# A minibinder against Mollicutes cytidine deaminase

The target is cytidine deaminase from Mollicutes.

Target sequence: MSKLNQEEVYAELKKLKENAYVPYSKFKVSCIIYLKNGIKVFGVNVENAAYNPTICAERTALSQLITQGYNKNDIEMIALYTDSNKFGSPCGTCRQTLSELVFENQSIWVYNNKEFLGCYTVKDFLPYSFSFENLT

Starting binder sequence: SPIYGALKRLFAPDADDSTVRELAEELDNEEFYYVVVYAYEAAEELYAKGRLSAAEREQKLRLIQALRLARLAVLERQQ

In silico complex, binder last:
Amino acid sequence: MSKLNQEEVYAELKKLKENAYVPYSKFKVSCIIYLKNGIKVFGVNVENAAYNPTICAERTALSQLITQGYNKNDIEMIALYTDSNKFGSPCGTCRQTLSELVFENQSIWVYNNKEFLGCYTVKDFLPYSFSFENLT
Amino acid sequence: SPIYGALKRLFAPDADDSTVRELAEELDNEEFYYVVVYAYEAAEELYAKGRLSAAEREQKLRLIQALRLARLAVLERQQ
């Protein structure tokens, strides 16, 4: 497996995010799944105005991973970029999809619009940041 | 958090188009992204758990759609 360089990963994520379809939020997210065999699987967020949810970058990438015939055993690292100037994290739906399709201890490299924020695991993102039950 | 506060406003029983217009003006781009994503997740989860009726779920989904549309108008005015 080729070495992964933090600055090179950042450059790739920033180039990829420009493909995001975000007319409603202008908030771009990109995700690259780096496979052990050297293949890269790409995802960006795709918004819409319909009832159905926005397709997040992580889900886009994970759907392609599966479509291309790979699974969690093939993943070396997952890289996530958000257009935040603070800490951005996977959304709840993306956390559930990650939990289904990826090992809990899988490394995720997180970037924002300024810098590399750190290496996390899928498990670090599994809890929601709020309870929805208090909304009603 | 501004995200949680917005969610509480959207899920209030009396939330309406004025709620939507206010939120579309108040939220920044990052906040808006997370509010829309989490609002959809909340509507589906609360419905699945029996905390929203089918009619209530439909009403919240309509407000989320309206919020996206209201946001386009706000962004166009900022050009």
């Amino acid at each position: 497996m080729s070495k992964l360089n933090q600055e090179e990963v950042y450059a790739e994520l920033k180039k990829l995010k420009e493909n995001a379809y975000v007319p409603y939020s202008k908030f771009k997210v990109s995700c690259i799944i780096y496979l052990k065999n050297g293949i890269k699987v790409f995802g960006v967020n795709v918004e819409n105005a319909a009832y159905n949810p926005t397709i997040c970058a992580e889900r886009t990438a994970l759907s392609q991973l599966i479509t291309q015939g790979y699974n969690k055993n093939d993943i070396e690292m997952i890289a996530l970029y958000t257009d935040s100037n603070k800490f951005g994290s996977p959304c709840g739906t993306c956390r559930q999809t990650l939990s289904e399709l990826v090992f809990e201890n899988q490394s995720i490299w997180v970037y924002n619009n300024k810098e590399f924020l750190g290496c996390y695991t899928v498990k670090d993102f599994l809890p929601y940041s709020f309870s929805f039950e208090n909304l009603t | 958090s501004p995200i949680y506060g917005a969610l509480k406003r959207l899920f209030a029983p009396d939330a309406d188009d004025s709620t939507v217009r206010e939120l579309a003006e108040e939220l920044d781009n990052e906040e808006f992204y997370y509010v829309v994503v989490y609002a959809y997740e909340a509507a589906e989860e609360l419905y699945a758990k029996g905390r929203l009726s089918a009619a209530e779920r439909e009403q919240k989904l309509r407000l989320i759609q309206a919020l996206r549309l209201a946001r386009l108008a706000v962004l166009e005015r900022q050009q």

All structures and effects below come from computer modelling and, though plausible, have not been checked by experiment.

## The target's Pro23–Phe27 loop

Step 1 makes Ala43→Ser and Leu72→Lys in the starting binder and is predicted to improve binding. Position 43, in helix 3, has no lasting contact with the target in either form. In helix 4, Lys72 lies against target Pro23 and Tyr24 just as leucine does, so these contacts do not explain the gain. This design becomes the template, the best so far, on which further mutations are made.

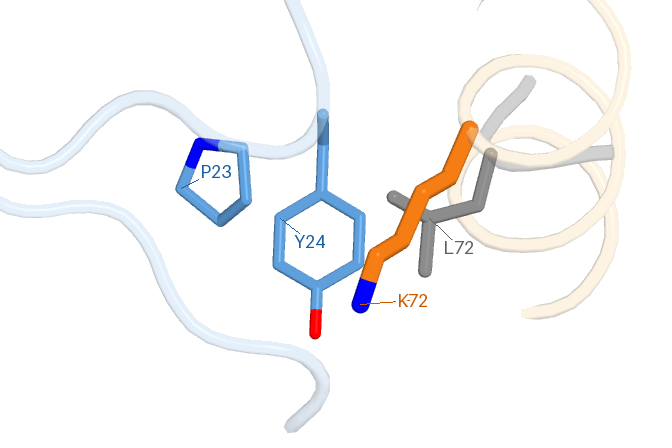
Leu72→Lys beside target Pro23 and Tyr24, with the old side chain gray, the new one orange and target residues blue. Each close-up shows one of several predicted models, with close polar atoms joined by dashes; the text follows the consensus of the predictions, so the two can differ.

Step 2, Glu30→Thr with Tyr33→Trp, is predicted to impair binding severely. Thr30 keeps glutamate's contact with target Phe27 and its hydrogen bond to Ser84. Where Tyr33 rests on target Phe27, tryptophan also reaches Ser25, Asn45, Glu47, Thr54 and Cys56. Binder Val36 and Glu58 meanwhile lose target Pro53 and Tyr51, respectively, so the larger ring may shift the binder out of place. The template is unchanged.

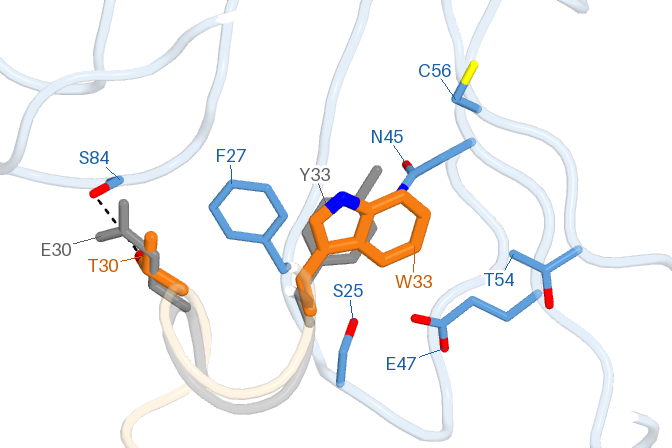
Tyr33→Trp and Glu30→Thr among target residues including Phe27, Glu47, Cys56 and Ser84.

Step 3 combines Asn29→Gln and Phe32→Gln, and predicted binding is much impaired. In helix 3, position 29 trades target Ser25 for Lys26 and Phe27, adding a hydrogen bond to the Lys26 backbone. Gln32 gives up the phenyl ring's contact with target Tyr24 and Ser25. The new hydrogen bond probably cannot make up for the lost aromatic packing. Neither mutation is kept.

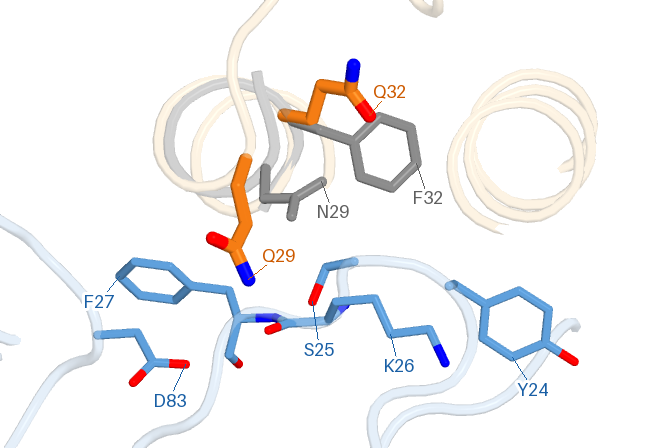
Asn29→Gln and Phe32→Gln near target Tyr24, Ser25, Lys26 and Phe27.

## Helix 3 and the target's C-terminal region

In step 4, Ala42→Trp and Leu75→Val are predicted to impair binding greatly. Binder Ala42 sits against target Phe132, while tryptophan extends to Ser131 and Leu135 and hydrogen-bonds to the Phe130 backbone. In binder helix 1, Tyr4 and Leu7 lose target Phe130, and Leu7 also loses Leu135, suggesting that the indole competes for surface the binder already covers. Position 75 touches target Lys26 either way. The template stands.

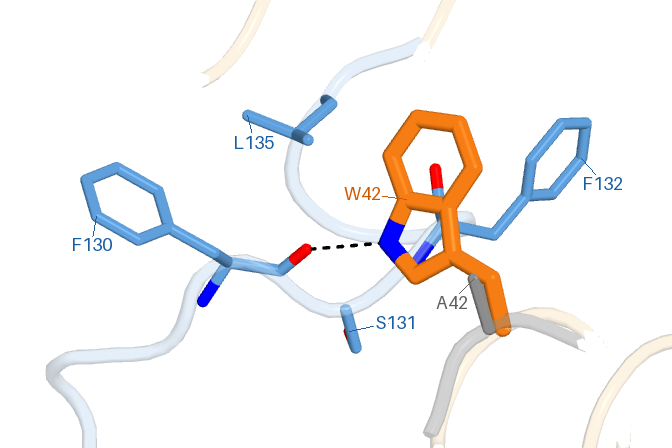
Ala42→Trp with target Phe130, Ser131, Phe132 and Leu135.

Step 5 introduces Phe11→Leu, Glu30→Asp and Leu61→Val, which are predicted to impair binding sharply. In the template, Phe11 meets target Leu135, Glu30 meets target Phe27 and Ser84, and Leu61 meets target Tyr51. The mutant cannot be placed reliably on the target, so its contacts are unknown. Trimming side chains in separate helices may loosen several patches at once. All three mutations are dropped.

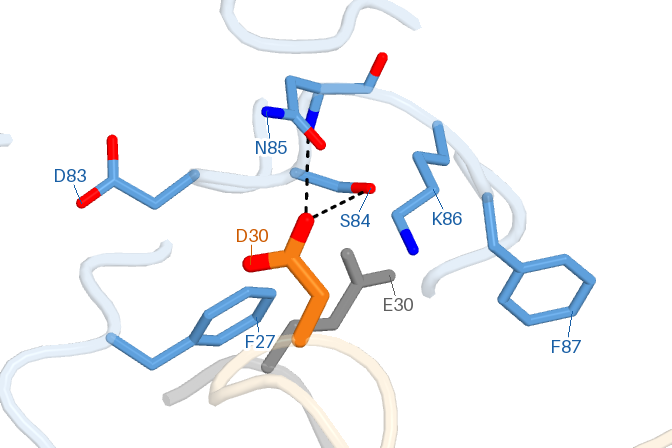
Glu30→Asp near target Phe27 and the stretch from Asp83 to Phe87.

With Glu41→Arg, Ala42→Gly and Gln79→Glu, step 6 is predicted to impair binding. Binder Glu41 hydrogen-bonds to the backbone of target Gly92 and Thr93 and to the Thr93 side chain, a setting that suits a carboxylate. Arginine keeps the bond to Gly92 but loses those to Thr93. Gly42 only grazes target Phe132 and may destabilize helix 3. A new salt bridge from Glu79 to target Lys26 apparently fails to compensate, and the template stays.

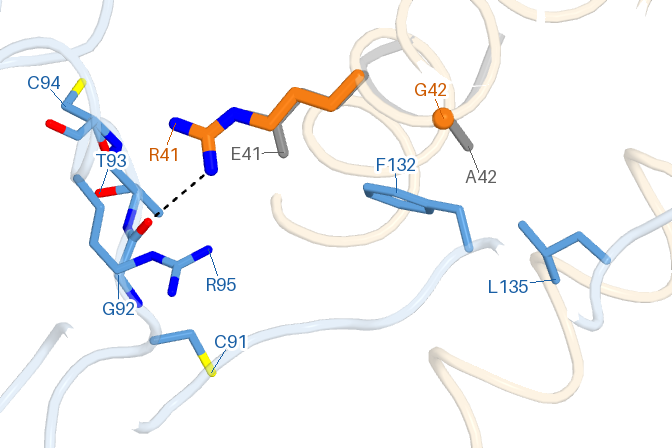
Glu41→Arg and Ala42→Gly near target Gly92, Thr93 and Phe132.

## Around target Tyr24

Step 7 pairs Phe32→Thr with Arg51→Leu, and the prediction is impaired binding. Thr32 still reaches target Ser25 but loses Tyr24, a likely cost, as in step 3. In a binder loop, Leu51 touches target Glu133 but cannot reproduce arginine's hydrogen bonds to the Glu133 backbone and Thr136. Binder Glu58 also lets go of target Tyr51. Either mutation could be responsible, and neither is retained.

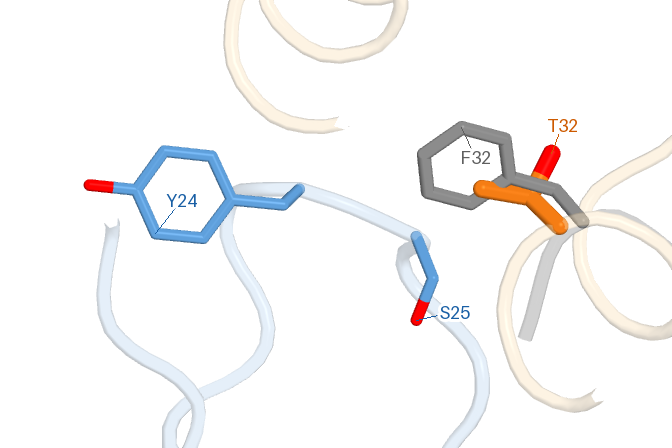
Phe32→Thr beside target Tyr24 and Ser25.

Step 8 makes Asn29→Pro, Lys49→Arg and Arg68→Met, leaving predicted binding essentially unchanged. Pro29 has a fainter contact with target Ser25, and position 49 loses a marginal one with target Glu133. In helix 4, Met68 preserves arginine's packing against target Tyr24, Ala49 and Pro53 without its hydrogen bonds to the Asn48 and Ala50 backbone. New contacts from binder Gln65 and Leu69 to target Ala49 may offset that loss. The template is not replaced.

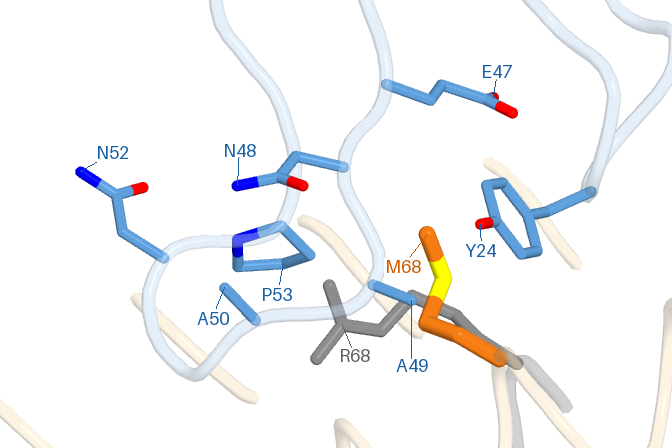
Arg68→Met among target Tyr24, Asn48, Ala49, Ala50 and Pro53.

Lys8→Tyr and Phe32→Trp, in step 9, are predicted to impair binding. Tyr8 keeps target Leu135 and adds Asn134, though neighbouring binder Leu7 loses target Phe130. Trp32 meets target Tyr24 and Ser25, as phenylalanine does. The extra bulk may fit less well at either site, but the contacts give no clear cause. Both mutations are discarded.

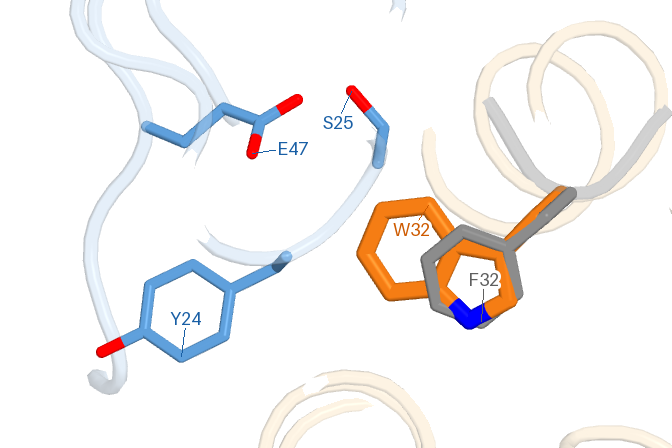
Phe32→Trp with target Tyr24, Ser25 and Glu47.

Step 10 combines Tyr34→Leu with the reversion Lys72→Leu and is predicted to improve binding. Binder Tyr34 touches target Phe27 and hydrogen-bonds to the Ser89 backbone, whereas Leu34 has no persistent target contact. Leu72 keeps target Pro23 and Tyr24, and binder Arg62 gains target Tyr51. The contacts do not readily explain the result, although leucine's preference for helices may steady helix 3. This design is the new template.

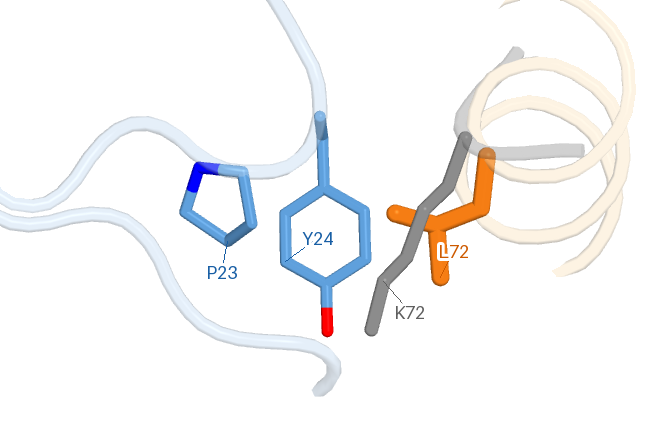
Lys72→Leu beside target Pro23 and Tyr24.

## The target's Asn48–Pro53 loop and surrounding patches

Step 11 makes Gln65→Pro, Arg68→Met and Leu72→Lys, which together are predicted to improve binding. Pro65 replaces a hydrogen bond to the target Ala49 backbone with packing across Ala49, Ala50 and Tyr51. Met68 again forgoes arginine's backbone hydrogen bonds and nestles among target Tyr24, Glu47, Ala49 and Pro53. Lys72 keeps target Tyr24 but loses Pro23, while binder Ile64 and Leu69 gain target Pro53 and Ala49, respectively.

A more nonpolar helix 4 face seems to suit this loop's alanines and rings. Met68 also appears in the neutral step 8, however, so it cannot take the credit alone. All three mutations enter the template.

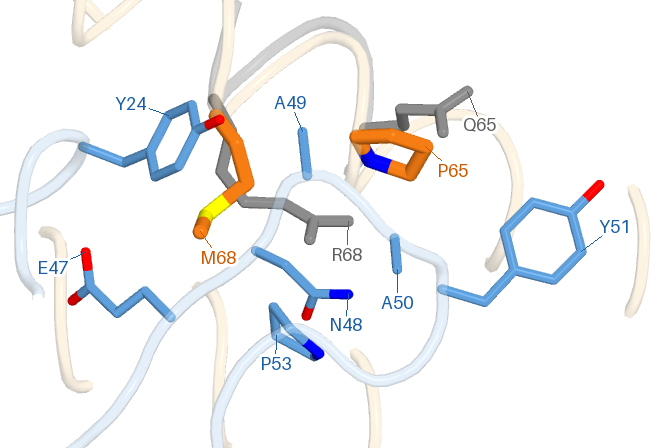
Arg68→Met and Gln65→Pro with target Tyr24, Glu47 through Tyr51, and Pro53.

For step 12, Glu30→Ile and Tyr38→Leu, the prediction is heavily impaired binding. Ile30 stays against target Phe27 and Ser84, but its side chain cannot hydrogen-bond to the serine. Leu38 still meets target Phe130 and Phe132, without an aromatic ring to offer them. Either loss may matter even though the neighbours remain the same. The template holds.

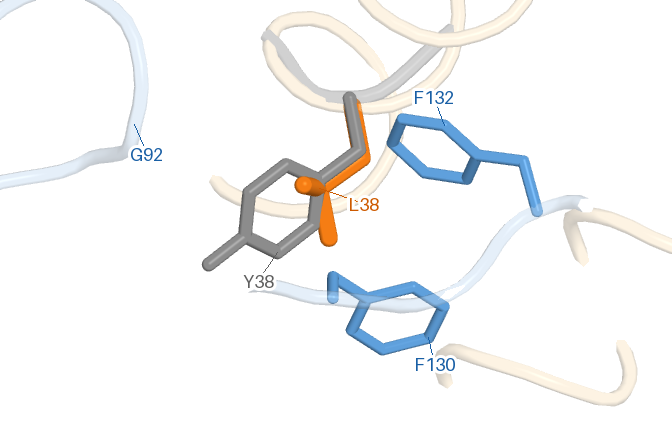
Tyr38→Leu near target Gly92, Phe130 and Phe132.

Step 13 brings Tyr40→Trp, Leu46→Val and Arg51→Lys and is predicted to impair binding. Binder Tyr40 spans target Tyr51, Asn52 and Pro53, but tryptophan misses Pro53. Val46 meets target Leu135 in place of Phe132, and binder position 51 remains at the fringe. Binder Glu41 also loses its packing against target Thr93. Helix 3 probably sits less snugly, and the mutations are left behind.

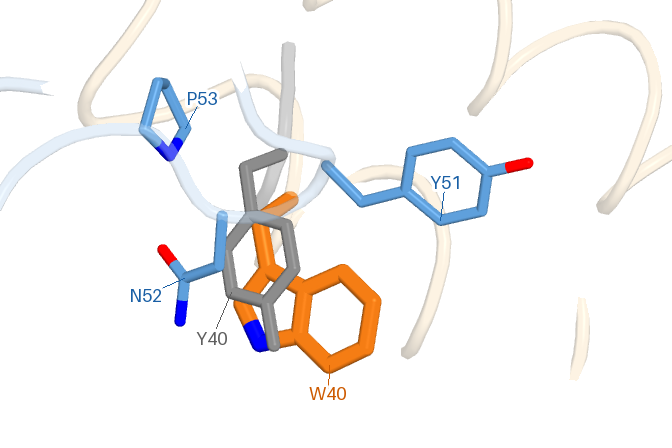
Tyr40→Trp beside target Tyr51, Asn52 and Pro53.

In step 14, Pro2→Val, Tyr4→Glu and Pro65→Glu impair predicted binding. Binder position 2 stays clear of the target. Glu4 loses target Leu135 and puts a charge beside Phe130, while Glu65 keeps target Ala49 and Ala50 but loses Tyr51. Carboxylates are plausibly poor partners for these largely nonpolar patches. The template remains as it is.

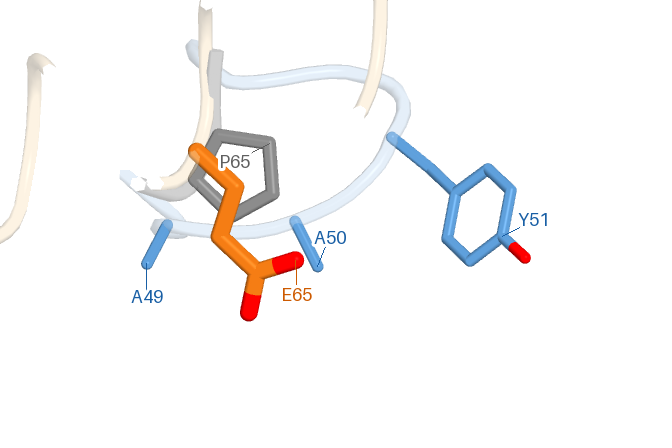
Pro65→Glu with target Ala49, Ala50 and Tyr51.

Step 15, Glu41→Phe with Met68→Trp, is predicted to impair binding drastically. Phe41 retains target Phe132 but loses Gly92 and Thr93, including the hydrogen bonds to Thr93. Trp68 gains target Ser25 and a hydrogen bond to the Asn48 backbone but leaves Pro53. Binder Phe32 loses target Tyr24, and binder Pro65 loses target Ala49. A missing polar anchor and crowding by the indole may both contribute. Neither mutation is adopted.

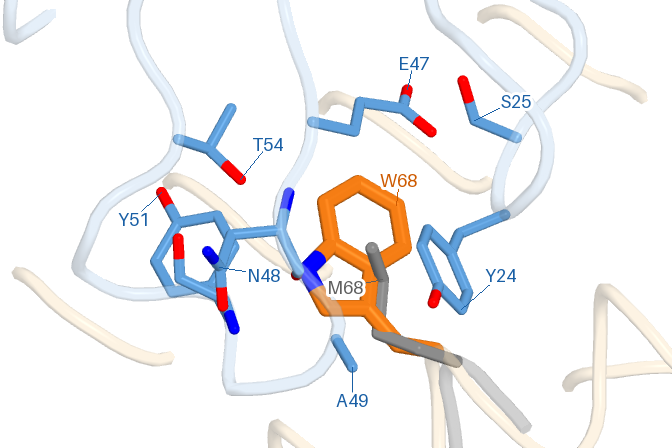
Met68→Trp among target residues including Tyr24, Ser25, Glu47, Asn48 and Ala49.

Step 16 applies Ile3→Glu, Glu56→Gln and Met68→Arg, and predicted binding is strongly impaired. Glu3 loses isoleucine's contact with target Phe130, while binder position 56 stays off the interface. Arg68 regains hydrogen bonds to the target Asn48 and Ala50 backbone and bonds to Thr54, but misses Pro53. Binder Val36 also loses Pro53, and binder Glu58 loses target Tyr51. Since earlier templates accommodate Arg68, the cost may lie in Glu3 or in arginine's fit alongside Pro65. The template is kept.

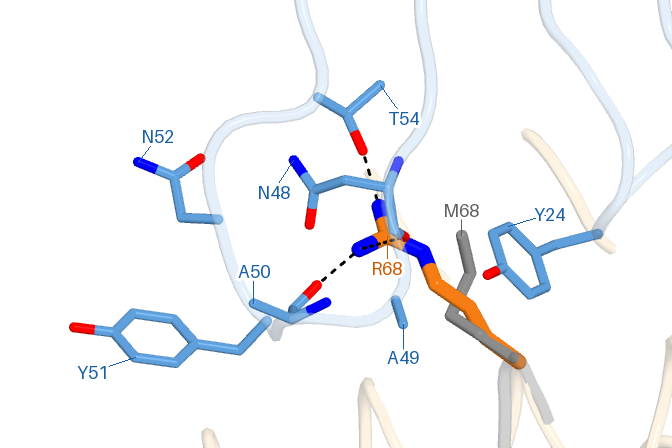
Met68→Arg near target residues including Tyr24, Asn48, Ala49, Ala50 and Thr54.

## The interface as a whole

The best design is the template from step 11, predicted to bind far better than the start. It carries Tyr34→Leu, Ala43→Ser, Gln65→Pro, Arg68→Met and Leu72→Lys.

Final binder sequence: SPIYGALKRLFAPDADDSTVRELAEELDNEEFYLVVVYAYEASEELYAKGRLSAAEREQKLRLIPALMLARKAVLERQQ

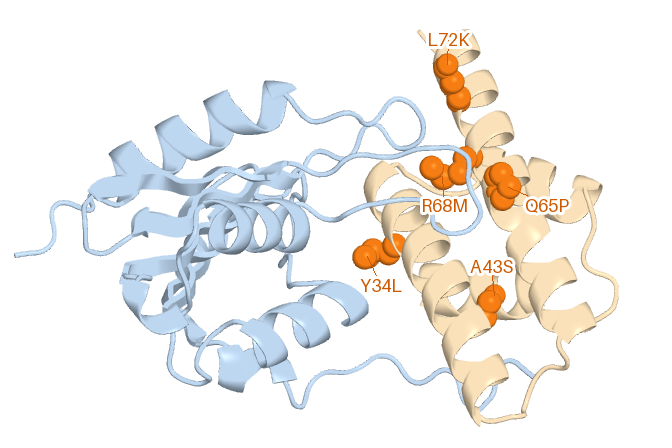
The final complex, with the target pale blue, the binder pale orange and side chains that differ from the start as orange spheres.

The predictions favor closely fitted nonpolar packing around a few polar anchors, although no mutation is tested alone and each preference is an inference. Target Phe130, Phe132 and Leu135 call for hydrophobic or aromatic partners, supplied by binder Ile3, Tyr4, Leu7, Phe11, Tyr38 and Leu46, with a small alanine at 42. Target Tyr24 pairs best with phenylalanine among the residues tried at binder position 32. The target's Ala49–Pro53 stretch suits binder Val36, Tyr40, Pro65 and Met68, while binder position 72 accepts leucine or lysine.

The favored polar anchors are binder Glu30 at target Ser84, Glu41 at target Thr93 and Glu58 at target Tyr51. The predictions argue against disturbing these hydrogen bonds, placing glutamate at binder positions 3, 4 or 65, or shrinking well-packed side chains. They also disfavor every design with tryptophan at binder position 32, 33, 40, 42 or 68, where any added contacts come with the loss of existing ones.